Designing an antibody against yeast RUB1

The surface in question is one face of a small beta sheet, where leucine, isoleucine and valine side chains form a greasy patch rimmed by polar and positively charged residues. It belongs to RUB1, the NEDD8-like protein of Saccharomyces cerevisiae. The binder is an antibody Fv, made of the variable domains of a heavy chain (HC) and a light chain (LC).

Target sequence: MIVKVKTLTGKEISVELKESDLVYHIKELLEEKEGIPPSQQRLIFQGKQIDDKLTVTDAHLVEGMQLHLVLTLRGG

Starting design: VH: EVQLVQSGAEVKKPGSSVKVSCKASGGTFSRYAISWVRQAPGQGLEWMGAIVPLFGYRNYAQKFQGRVTITADESTSTAYMELSSLRSEDTAVYYCARSKIPFDAFDYWGQGTLVTVSS VL: NFMLTQPHSVSESPGKTVTISCTRSSGSIGISYVQWYQQRPGSAPTTVIYEDSKRPSGVPDRFSGSIDSSSNSASLTISGLKTEDEADYYCQSFDSSTEGFVFGGGTKLTVL

Modelled complex:
Amino acid sequence: MIVKVKTLTGKEISVELKESDLVYHIKELLEEKEGIPPSQQRLIFQGKQIDDKLTVTDAHLVEGMQLHLVLTLRGG
Amino acid sequence: EVQLVQSGAEVKKPGSSVKVSCKASGGTFSRYAISWVRQAPGQGLEWMGAIVPLFGYRNYAQKFQGRVTITADESTSTAYMELSSLRSEDTAVYYCARSKIPFDAFDYWGQGTLVTVSS
Amino acid sequence: NFMLTQPHSVSESPGKTVTISCTRSSGSIGISYVQWYQQRPGSAPTTVIYEDSKRPSGVPDRFSGSIDSSSNSASLTISGLKTEDEADYYCQSFDSSTEGFVFGGGTKLTVL
């Protein structure tokens, strides 16, 4: 399935997922594509931060869903 | 303790603009979202837009698109909301509110700024 | 792109329990967090419930929030009503399609 990740700067990144993947795998794919370490990534759906430990299925992710990526600052 | 302190009440003529300030104290400013919410007399709350200063993120409700501009000055920890082409229907109390996490609940509200547009 | 509908007013006696509903017009109520704000006359709103059911520090535990997926609604429940609870109450939720917030129309609570 394809999920869209939108940053606060307006960039939109498509990621391909399997139902058995962990949500954390999205952060790994985003690191591969954008160079941002998973520890600095916060994934938000509909104003809720998504638990990394859930599978795609358990997080209720579906085809064409849009997530927001918010970066956390070190020291802040 | 975080406080949001807004600028004072204003009386404006139709067709003019108003710029309301919201100064944050006691906390980190740039990474948080600052929303603007208005309330016409006897009416409910209406979200106008938001800024997240660190990321340059701005978003406005469709109703206000083209008339509202939200900005921030990180050096003074102050957000601003400017509403142009004022009408009598824009008479309202304007609040700023902070979200600790973008797109989540407001944790602090400003005291409100009454803007009166008299024709 | 959705609306949150609240009753215009509710009233109840001191010491009793009141429930204020917040019904979402489209999409699941549970897909976004629901917040509740209290606004006393002449004052700025304050947060009484966030993230569906959590209370900020200083909010009494007689305030509770809940989600009912079968009616597609959220509820604010206030038990042991006090006269100081007389206020306007607003529900609020995030709309990802606009990246904005939607408020309910507000409910005036009268404590008689």
């Amino acid at each position: 399935m394809i999920v869209k990740v939108k940053t606060l700067t307006g960039k939109e990144i498509s990621v391909e997922l399997k139902e058995s993947d962990l949500v954390y795998h999205i952060k790994e794919l985003l690191e591969e594509k954008e160079g941002i370490p998973p520890s600095q990534q916060r994934l938000i759906f509909q104003g809720k931060q998504i638990d990394d430990k859930l599978t795609v299925t358990d997080a209720h992710l579906v085809e064409g869903m849009q997530l927001h990526l918010v970066l956390t600052l070190r020291g802040g | 303790e975080v406080q949001l302190v807004q600028s004072g009440a204003e009386v404006k003529k139709p067709g003019s603009s108003v710029k309301v300030s919201c100064k944050a104290s006691g906390g980190t400013f740039s990474r948080y979202a600052i929303s603007w919410v208005r309330q016409a007399p006897g009416q409910g709350l209406e979200w106008m837009g938001a800024i997240v200063p660190l990321f340059g993120y701005r978003n406005y409700a469709q109703k206000f698109q083209g008339r509202v501009t939200i900005t921030a000055d990180e050096s003074t920890s102050t957000a601003y909301m400017e509403l142009s082409s004022l009408r009598s229907e824009d008479t309202a109390v304007y609040y700023c509110a902070r979200s600790k996490i973008p797109f989540d609940a407001f944790d602090y509200w400003g005291q409100g700024t009454l803007v009166t547009v008299s024709s | 792109n959705f609306m949150l509908t609240q009753p215009h007013s509710v009233s109840e006696s001191p010491g009793k329990t009141v429930t204020i509903s917040c019904t979402r017009s489209s999409g699941s109520i549970g897909i976004s967090y629901v917040q509740w704000y209290q606004q006393r006359p002449g004052s700025a709103p304050t947060t009484v419930i966030y993230e569906d059911s959590k209370r900020p520090s200083g909010v009494p535990d007689r305030f509770s929030g809940s989600i009912d997926s079968s009616s597609n609604s959220a509820s604010l429940t206030i038990s042991g009503l006090k006269t100081e609870d007389e206020a306007d109450y607003y529900c609020q939720s995030f709309d990802s399609s606009t990246e904005g917030f939607v408020f309910g129309g507000g409910t005036k609570l009268t404590v008689l």

On the target, the strands contribute Arg42, Ile44, His68, Val70 and Leu71, and the loops add Leu8, Thr9, Gln46, Gly47, Lys48, Leu73 and Arg74. Binder residues always carry an HC or LC label and are numbered sequentially along each chain, not by an antibody scheme. Every structure and outcome here is a computed prediction, untested by experiment.

Each candidate is built on the current lead and compared with it. At first that is the starting design, which cannot be placed reliably on the target.

1. HC Y57V + LC F94Y is expected to reduce affinity. The edits remove an aromatic ring from CDR-H2 and add a hydroxyl to one in CDR-L3. Neither version of the antibody settles into a dependable pose, so contacts cannot explain the result.

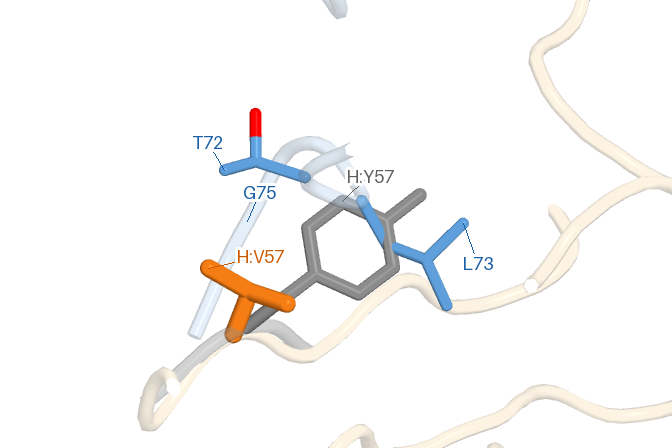
HC Y57V near target Thr72, Leu73 and Gly75, with the old binder overlaid on the new pose (old side chain gray, new one orange, target residues blue). Throughout, dashed lines are the polar contacts of just the one model drawn; the discussion ignores those that don't recur across predictions.

2. For HC F103K + LC Y33S, the predicted effect is negative. Aromatic residues in CDR-H3 and CDR-L1 give way to a charged one and a small polar one. Losing surface that could be buried is a plausible cost, but the pose remains too uncertain to tell.

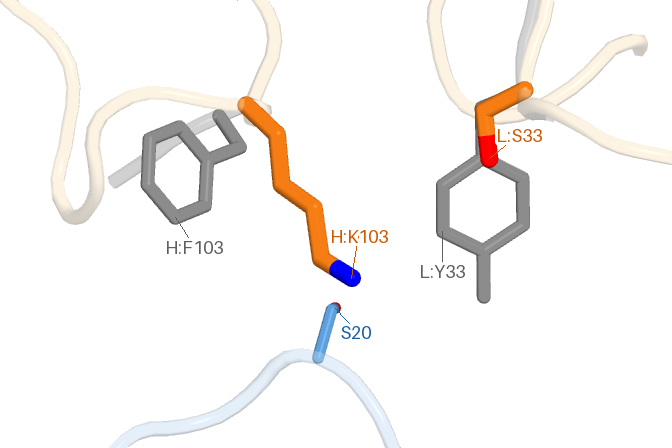
HC F103K + LC Y33S with target Ser20, the old binder overlaid on the new pose.

3. HC K100E + LC E99D is expected to enhance affinity greatly, and becomes the current lead. A defined pose appears, with LC Asp99 in CDR-L3 hydrogen bonding to target His68. HC Glu100 in CDR-H3 has no consistent partner here, although trading a positive charge for a negative one may suit a site bordered by arginines. This pairing cannot separate the two contributions.

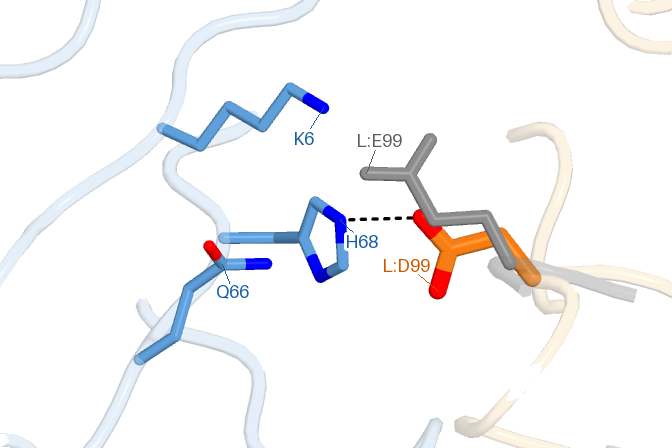
LC E99D beside target Lys6, Gln66 and His68.

4. HC R31T + HC I101N + LC G30S has a slightly positive predicted effect, and all three edits are carried forward. In CDR-H1, HC Thr31 still touches target Leu73 but lacks the arginine's hydrogen bond to the Gly76 backbone. HC Asn101 keeps target Val70 and releases Ile44, which HC Phe103 picks up, while HC Val52 reaches target Leu8. LC Ser30 preserves a backbone hydrogen bond to target Lys48. The small gain may reflect repacking over the greasy patch.

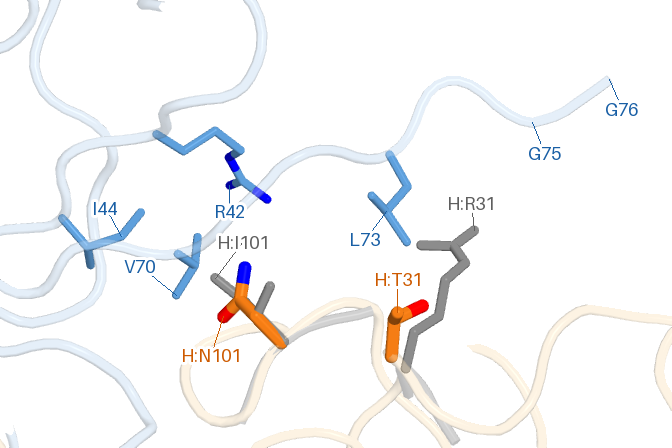
HC I101N + HC R31T with target Arg42, Ile44, Val70, Leu73 and Gly76.

5. HC F103L + LC S32Y is expected to reduce affinity sharply. In the current lead, HC Phe103 nestles among target Leu8, Ile44, His68 and Val70, and LC Ser32 hydrogen bonds to the backbone of target Gln46. After the edits, no reliable pose remains. Leucine may underfill the central patch, tyrosine may crowd a spot suited to serine, or both.

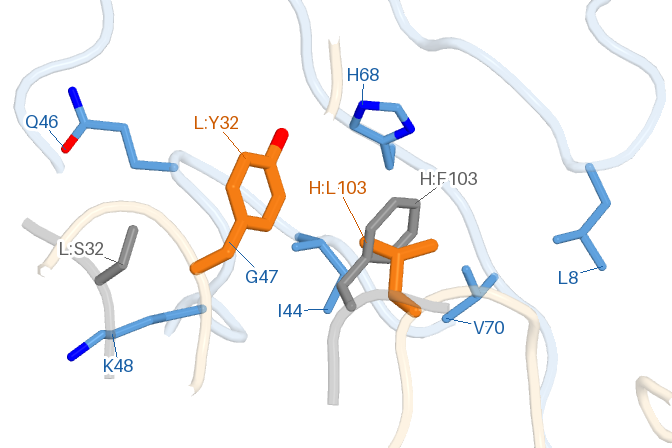
HC F103L + LC S32Y with target Leu8, Ile44, Gln46, His68 and Val70.

6. HC T31I + LC D99E leaves predicted affinity about the same and is not kept. HC Ile31 reaches target Leu71 as well as Leu73. The longer LC Glu99 retains the hydrogen bond to target His68 and adds a salt bridge to Lys6. These extra contacts bring no clear benefit, perhaps because they lie at the rim, where water competes.

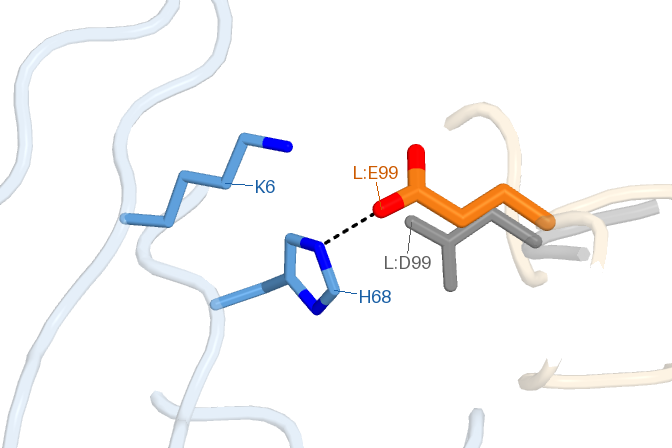
LC D99E beside target Lys6 and His68.

7. With HC T31R + HC A105P + LC S30G, the predicted effect is slightly negative. The two reversions preserve their contacts with target Leu73 and Lys48, and HC 105 has no lasting contact as alanine or proline. However, HC Val52 slips off target Leu8, hinting at a small shift that cannot be assigned to one edit.

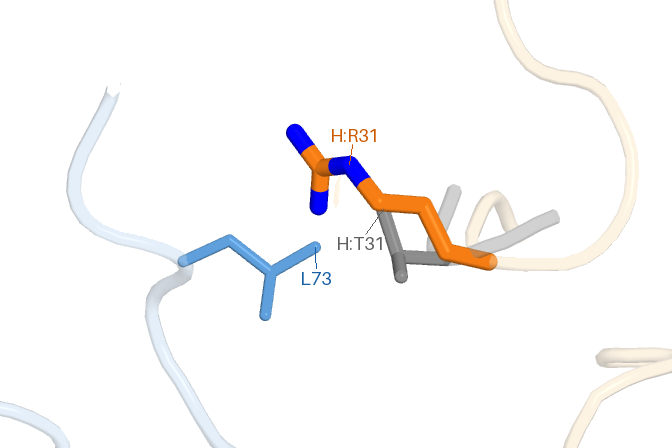
HC T31R beside target Leu73.

8. HC T31I + LC D99Y is predicted to be neutral, so the current lead stands. LC Tyr99 rests against target His68 and hydrogen bonds to Gln66 instead. HC Ile31 stays on target Leu73, now joined by HC Tyr32. A negative charge at LC 99 appears dispensable when other interactions replace it.

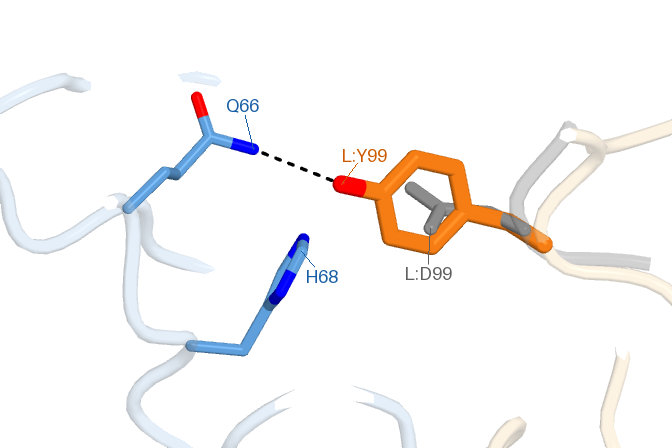
LC D99Y beside target Gln66 and His68.

9. LC I31N + LC F94Q is expected to reduce affinity. Previously, LC Ile31 lay against target Gln46, and LC Phe94 covered Gln46 and Gly47. LC Asn31 only grazes this loop, and although LC Gln94 hydrogen bonds to the target's Gly47 backbone, LC Asp99 loses its bond to His68. The new polar contact apparently does not repay what is lost.

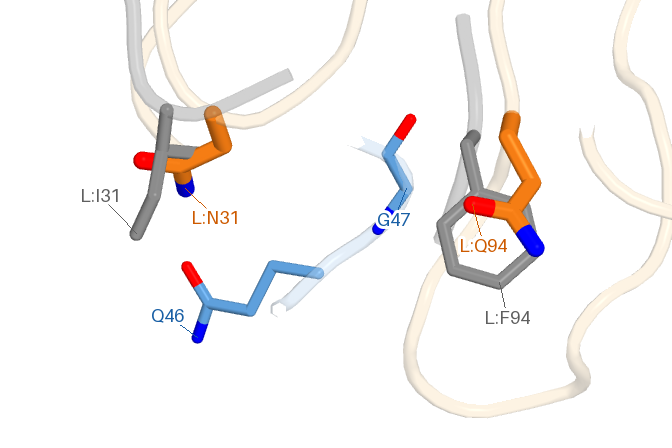
LC F94Q + LC I31N with target Gln46 and Gly47.

10. The predicted effect of HC T31Y + HC N101E + LC Y33S is strongly negative. The original residues touch target Leu73, Val70 and Lys48, respectively, whereas the edited antibody has no trustworthy pose. Taking the LC Tyr33 ring away from the lysine is one possible cause, but the three edits cannot be untangled.

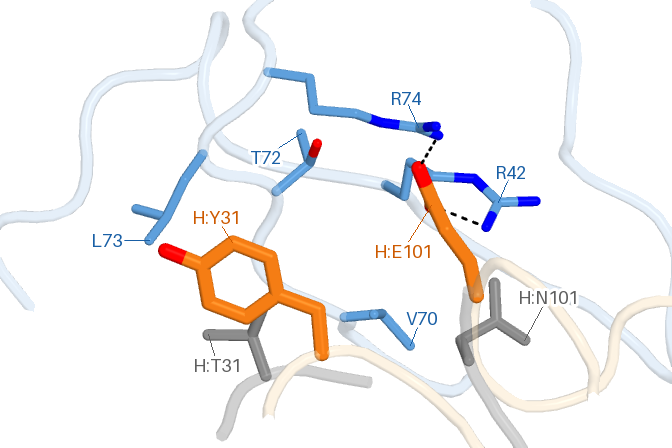
HC N101E + HC T31Y with target Arg42, Val70, Leu73 and Arg74.

11. HC P102M + LC I31Y is expected to reduce affinity substantially. HC Met102 keeps the proline's contact with target Leu8 and adds His68, LC Tyr31 stays on target Gln46, and LC Asp52 gains a salt bridge to Lys48. Yet HC Phe103 leaves target Leu8 and picks up Arg42 and Gly47, HC Val52 also loses Leu8, and HC Phe55 loses Thr9. The rigid proline may be what shapes CDR-H3 to fit.

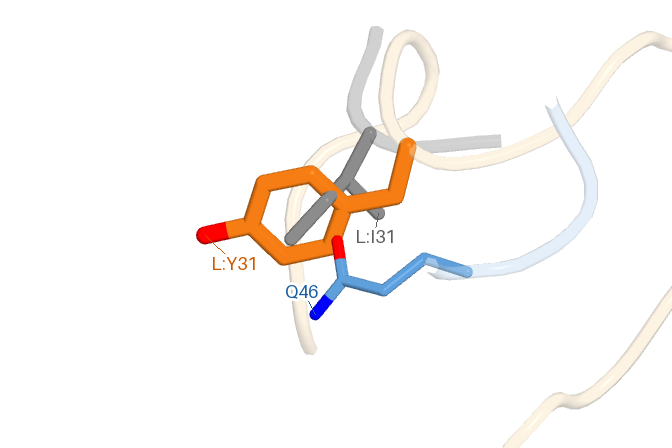
LC I31Y beside target Gln46.

12. LC S30E + LC I31T makes little difference to predicted affinity and is set aside. The hydrogen bond from LC 30 to target Lys48 survives, as suits an interaction made through backbone. LC Thr31, branched like isoleucine, still meets target Gln46. LC Asp99 loses its bond to target His68 without an evident net cost.

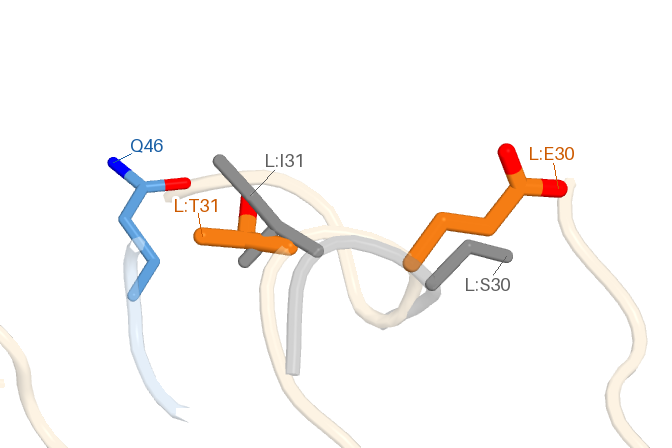
LC I31T + LC S30E with target Gln46.

13. For LC I31Y + LC F94H, the predicted effect is negative. LC Tyr31 merely brushes target Gln46 and Lys48, while LC His94 holds Gly47 but loses Gln46. HC Phe103 also comes off target Leu8. As in candidate 9, loosening the cover over the target's Gln46 loop seems costly.

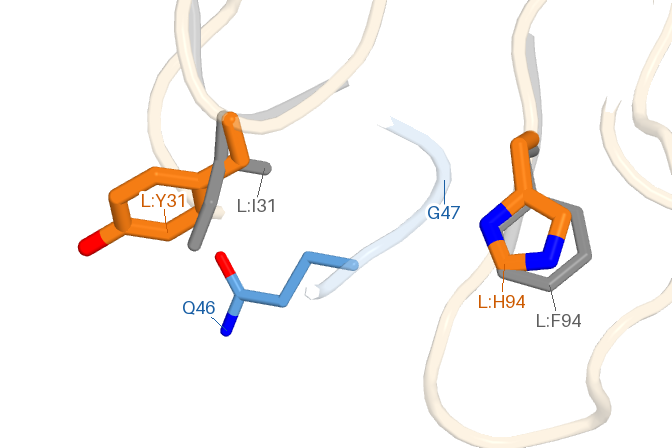
LC F94H + LC I31Y with target Gln46 and Gly47.

14. HC N101F + HC A105P is expected to reduce affinity by a wide margin. Where the asparagine touched only target Val70, HC Phe101 also reaches Arg42, Leu71, Thr72 and Arg74, and CDR-H1 gains hydrogen bonds to the target's tail. Meanwhile, HC Phe103 loses target Val70 and HC Thr31 loses Leu73. The bulky ring may displace better packing, or the proline may distort the loop.

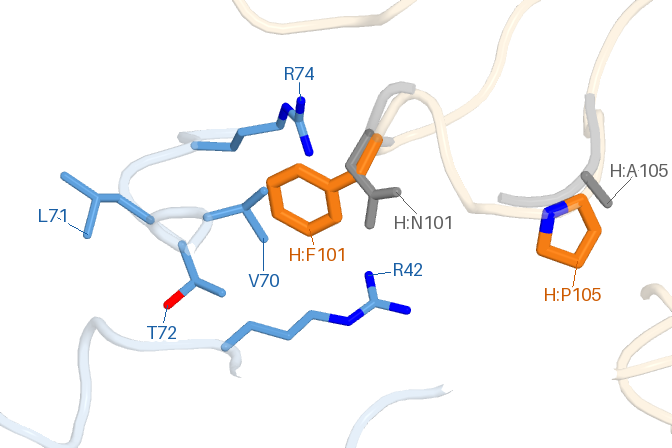
HC N101F + HC A105P with target Arg42, Val70, Leu71, Thr72 and Arg74.

15. HC N101D + LC D99E has essentially no predicted effect, leaving the current lead in place. HC Asp101 and LC Glu99 keep their partners and add salt bridges to target Arg42 and Lys6, respectively, but HC Phe103 loses Ile44. Gains and losses may cancel. Since restoring LC Glu99 is tolerated here and in candidate 6, HC K100E looks the likelier source of candidate 3's gain.

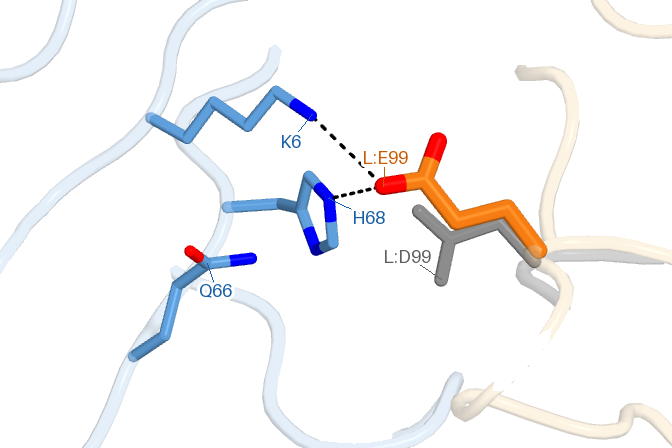
LC D99E with target Lys6, Gln66 and His68.

16. HC E100W + LC Y33E has a strongly negative predicted effect. In the current lead, HC Glu100 forms a salt bridge with target Arg42, and tryptophan finds no stable contact to replace it. LC Glu33 still lies along target Lys48 but forms no salt bridge there. Losing either the acid or the tyrosine ring could account for the drop.

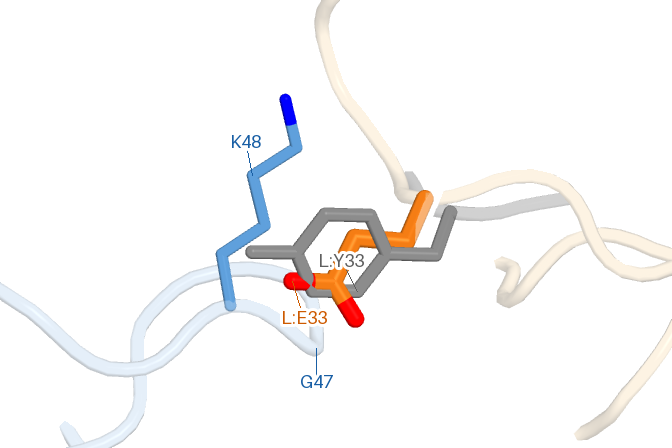
LC Y33E beside target Gly47 and Lys48.

17. HC R58I + HC A105Y is expected to enhance affinity, and this candidate becomes the current lead. Neither position, in CDR-H2 and CDR-H3 respectively, touches the target consistently before or after, so direct contacts do not explain the gain. Removing a positive charge may help against this basic site, or the tyrosine may brace its loop.

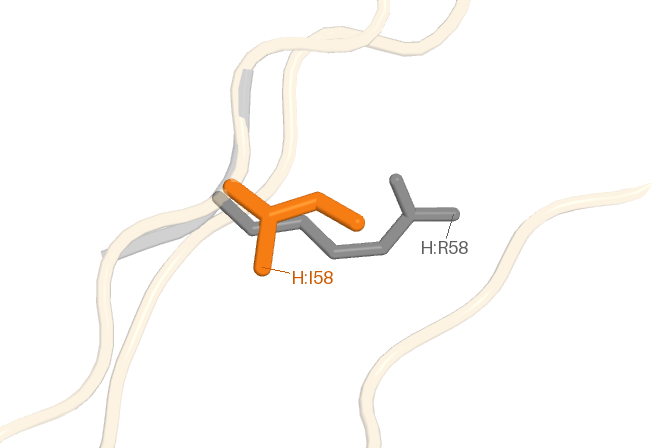
HC R58I, with no target residue near enough to be drawn.

18. With HC T31W + LC I31D, predicted affinity hardly moves, and the edits are dropped. HC Trp31 spreads from target Leu73 onto Leu71 and Thr72, and HC Thr28 also reaches Leu73. Against that, LC Asp31 only skims target Gln46 and Lys48, and HC Tyr32 loses a hydrogen bond to Arg74. The changes may offset one another.

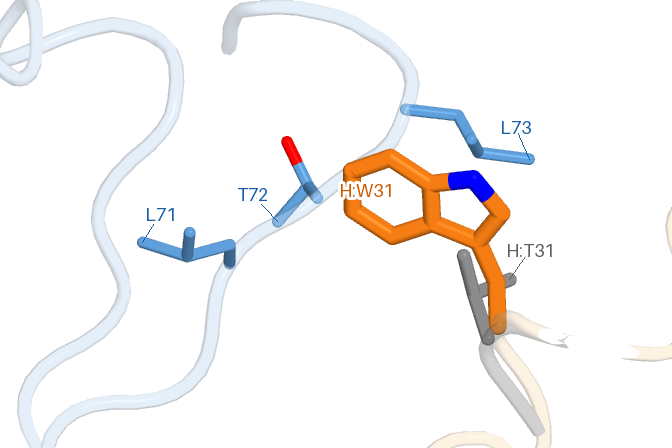
HC T31W beside target Leu71, Thr72 and Leu73.

19. HC F55Y + HC E100D is expected to leave affinity roughly unchanged and is not adopted. HC Tyr55 keeps target Leu8 and Thr9 but lets go of Leu71, and neighboring contacts with target Leu8, Ile44 and Arg74 also lapse. HC Glu100 pairs with target Arg74 in the current lead, whereas the shorter aspartate pairs with Arg42. Either arginine seems an acceptable partner.

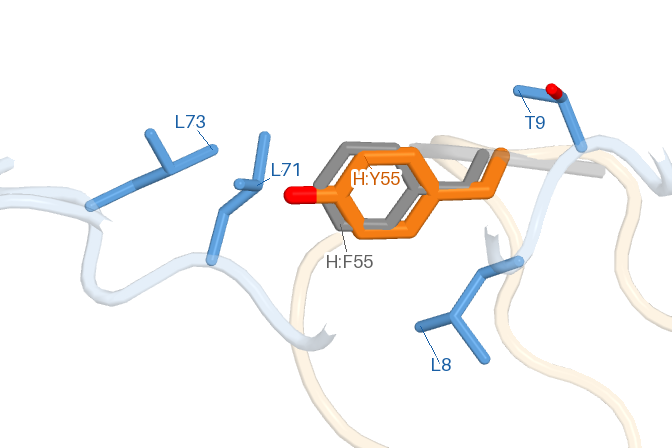
HC F55Y with target Leu8, Thr9, Leu71 and Leu73.

The best design overall is candidate 17, which carries HC R31T + HC R58I + HC K100E + HC I101N + HC A105Y + LC G30S + LC E99D. Its predicted affinity is far better than that of the start, though confidence in the modelled interface is only moderate.

Final design: VH: EVQLVQSGAEVKKPGSSVKVSCKASGGTFSTYAISWVRQAPGQGLEWMGAIVPLFGYINYAQKFQGRVTITADESTSTAYMELSSLRSEDTAVYYCARSENPFDYFDYWGQGTLVTVSS VL: NFMLTQPHSVSESPGKTVTISCTRSSGSISISYVQWYQQRPGSAPTTVIYEDSKRPSGVPDRFSGSIDSSSNSASLTISGLKTEDEADYYCQSFDSSTDGFVFGGGTKLTVL

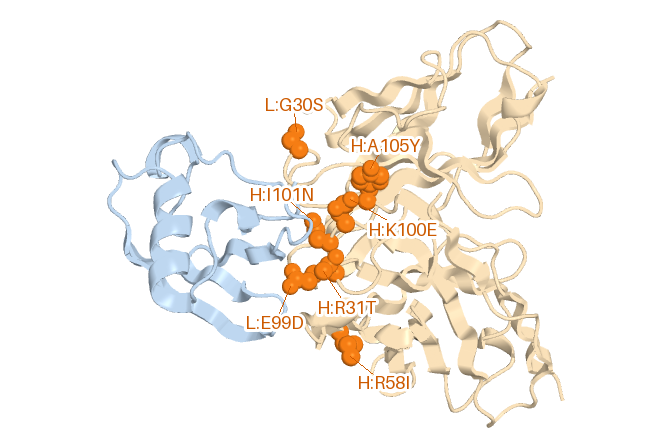
The whole final complex, with the target pale blue, the binder pale orange and side chains that differ from the start as orange spheres.

So what does RUB1 want from a binder? The predictions favor hydrophobic cover over target Leu8, Ile44 and Val70, with aromatic HC Phe103 at the center and HC Val52, HC Phe55, HC Tyr57 and HC Pro102 gathered around Leu8. At the target loop from Gln46 to Lys48, they favor keeping the rings of LC Phe94 and LC Tyr33 and the small, hydrogen-bonding LC Ser32. They also favor an acid at HC 100, within reach of target Arg42 or Arg74, and a compact residue such as asparagine or aspartate at HC 101. HC Ile58 and HC Tyr105 help as a pair, apparently indirectly, while HC 31, LC 30 and LC 99 tolerate variety.

Because the edits came in groups, these preferences are inferences. With that caution, the predictions argue against lysine or tryptophan at HC 100, bulkier residues at HC 101 and HC 102, and replacing the aromatics at HC 103, LC 33 and LC 94 with smaller or more polar side chains. Above all, they do not reward extra contacts at the rim that come at the expense of packing on the central patch.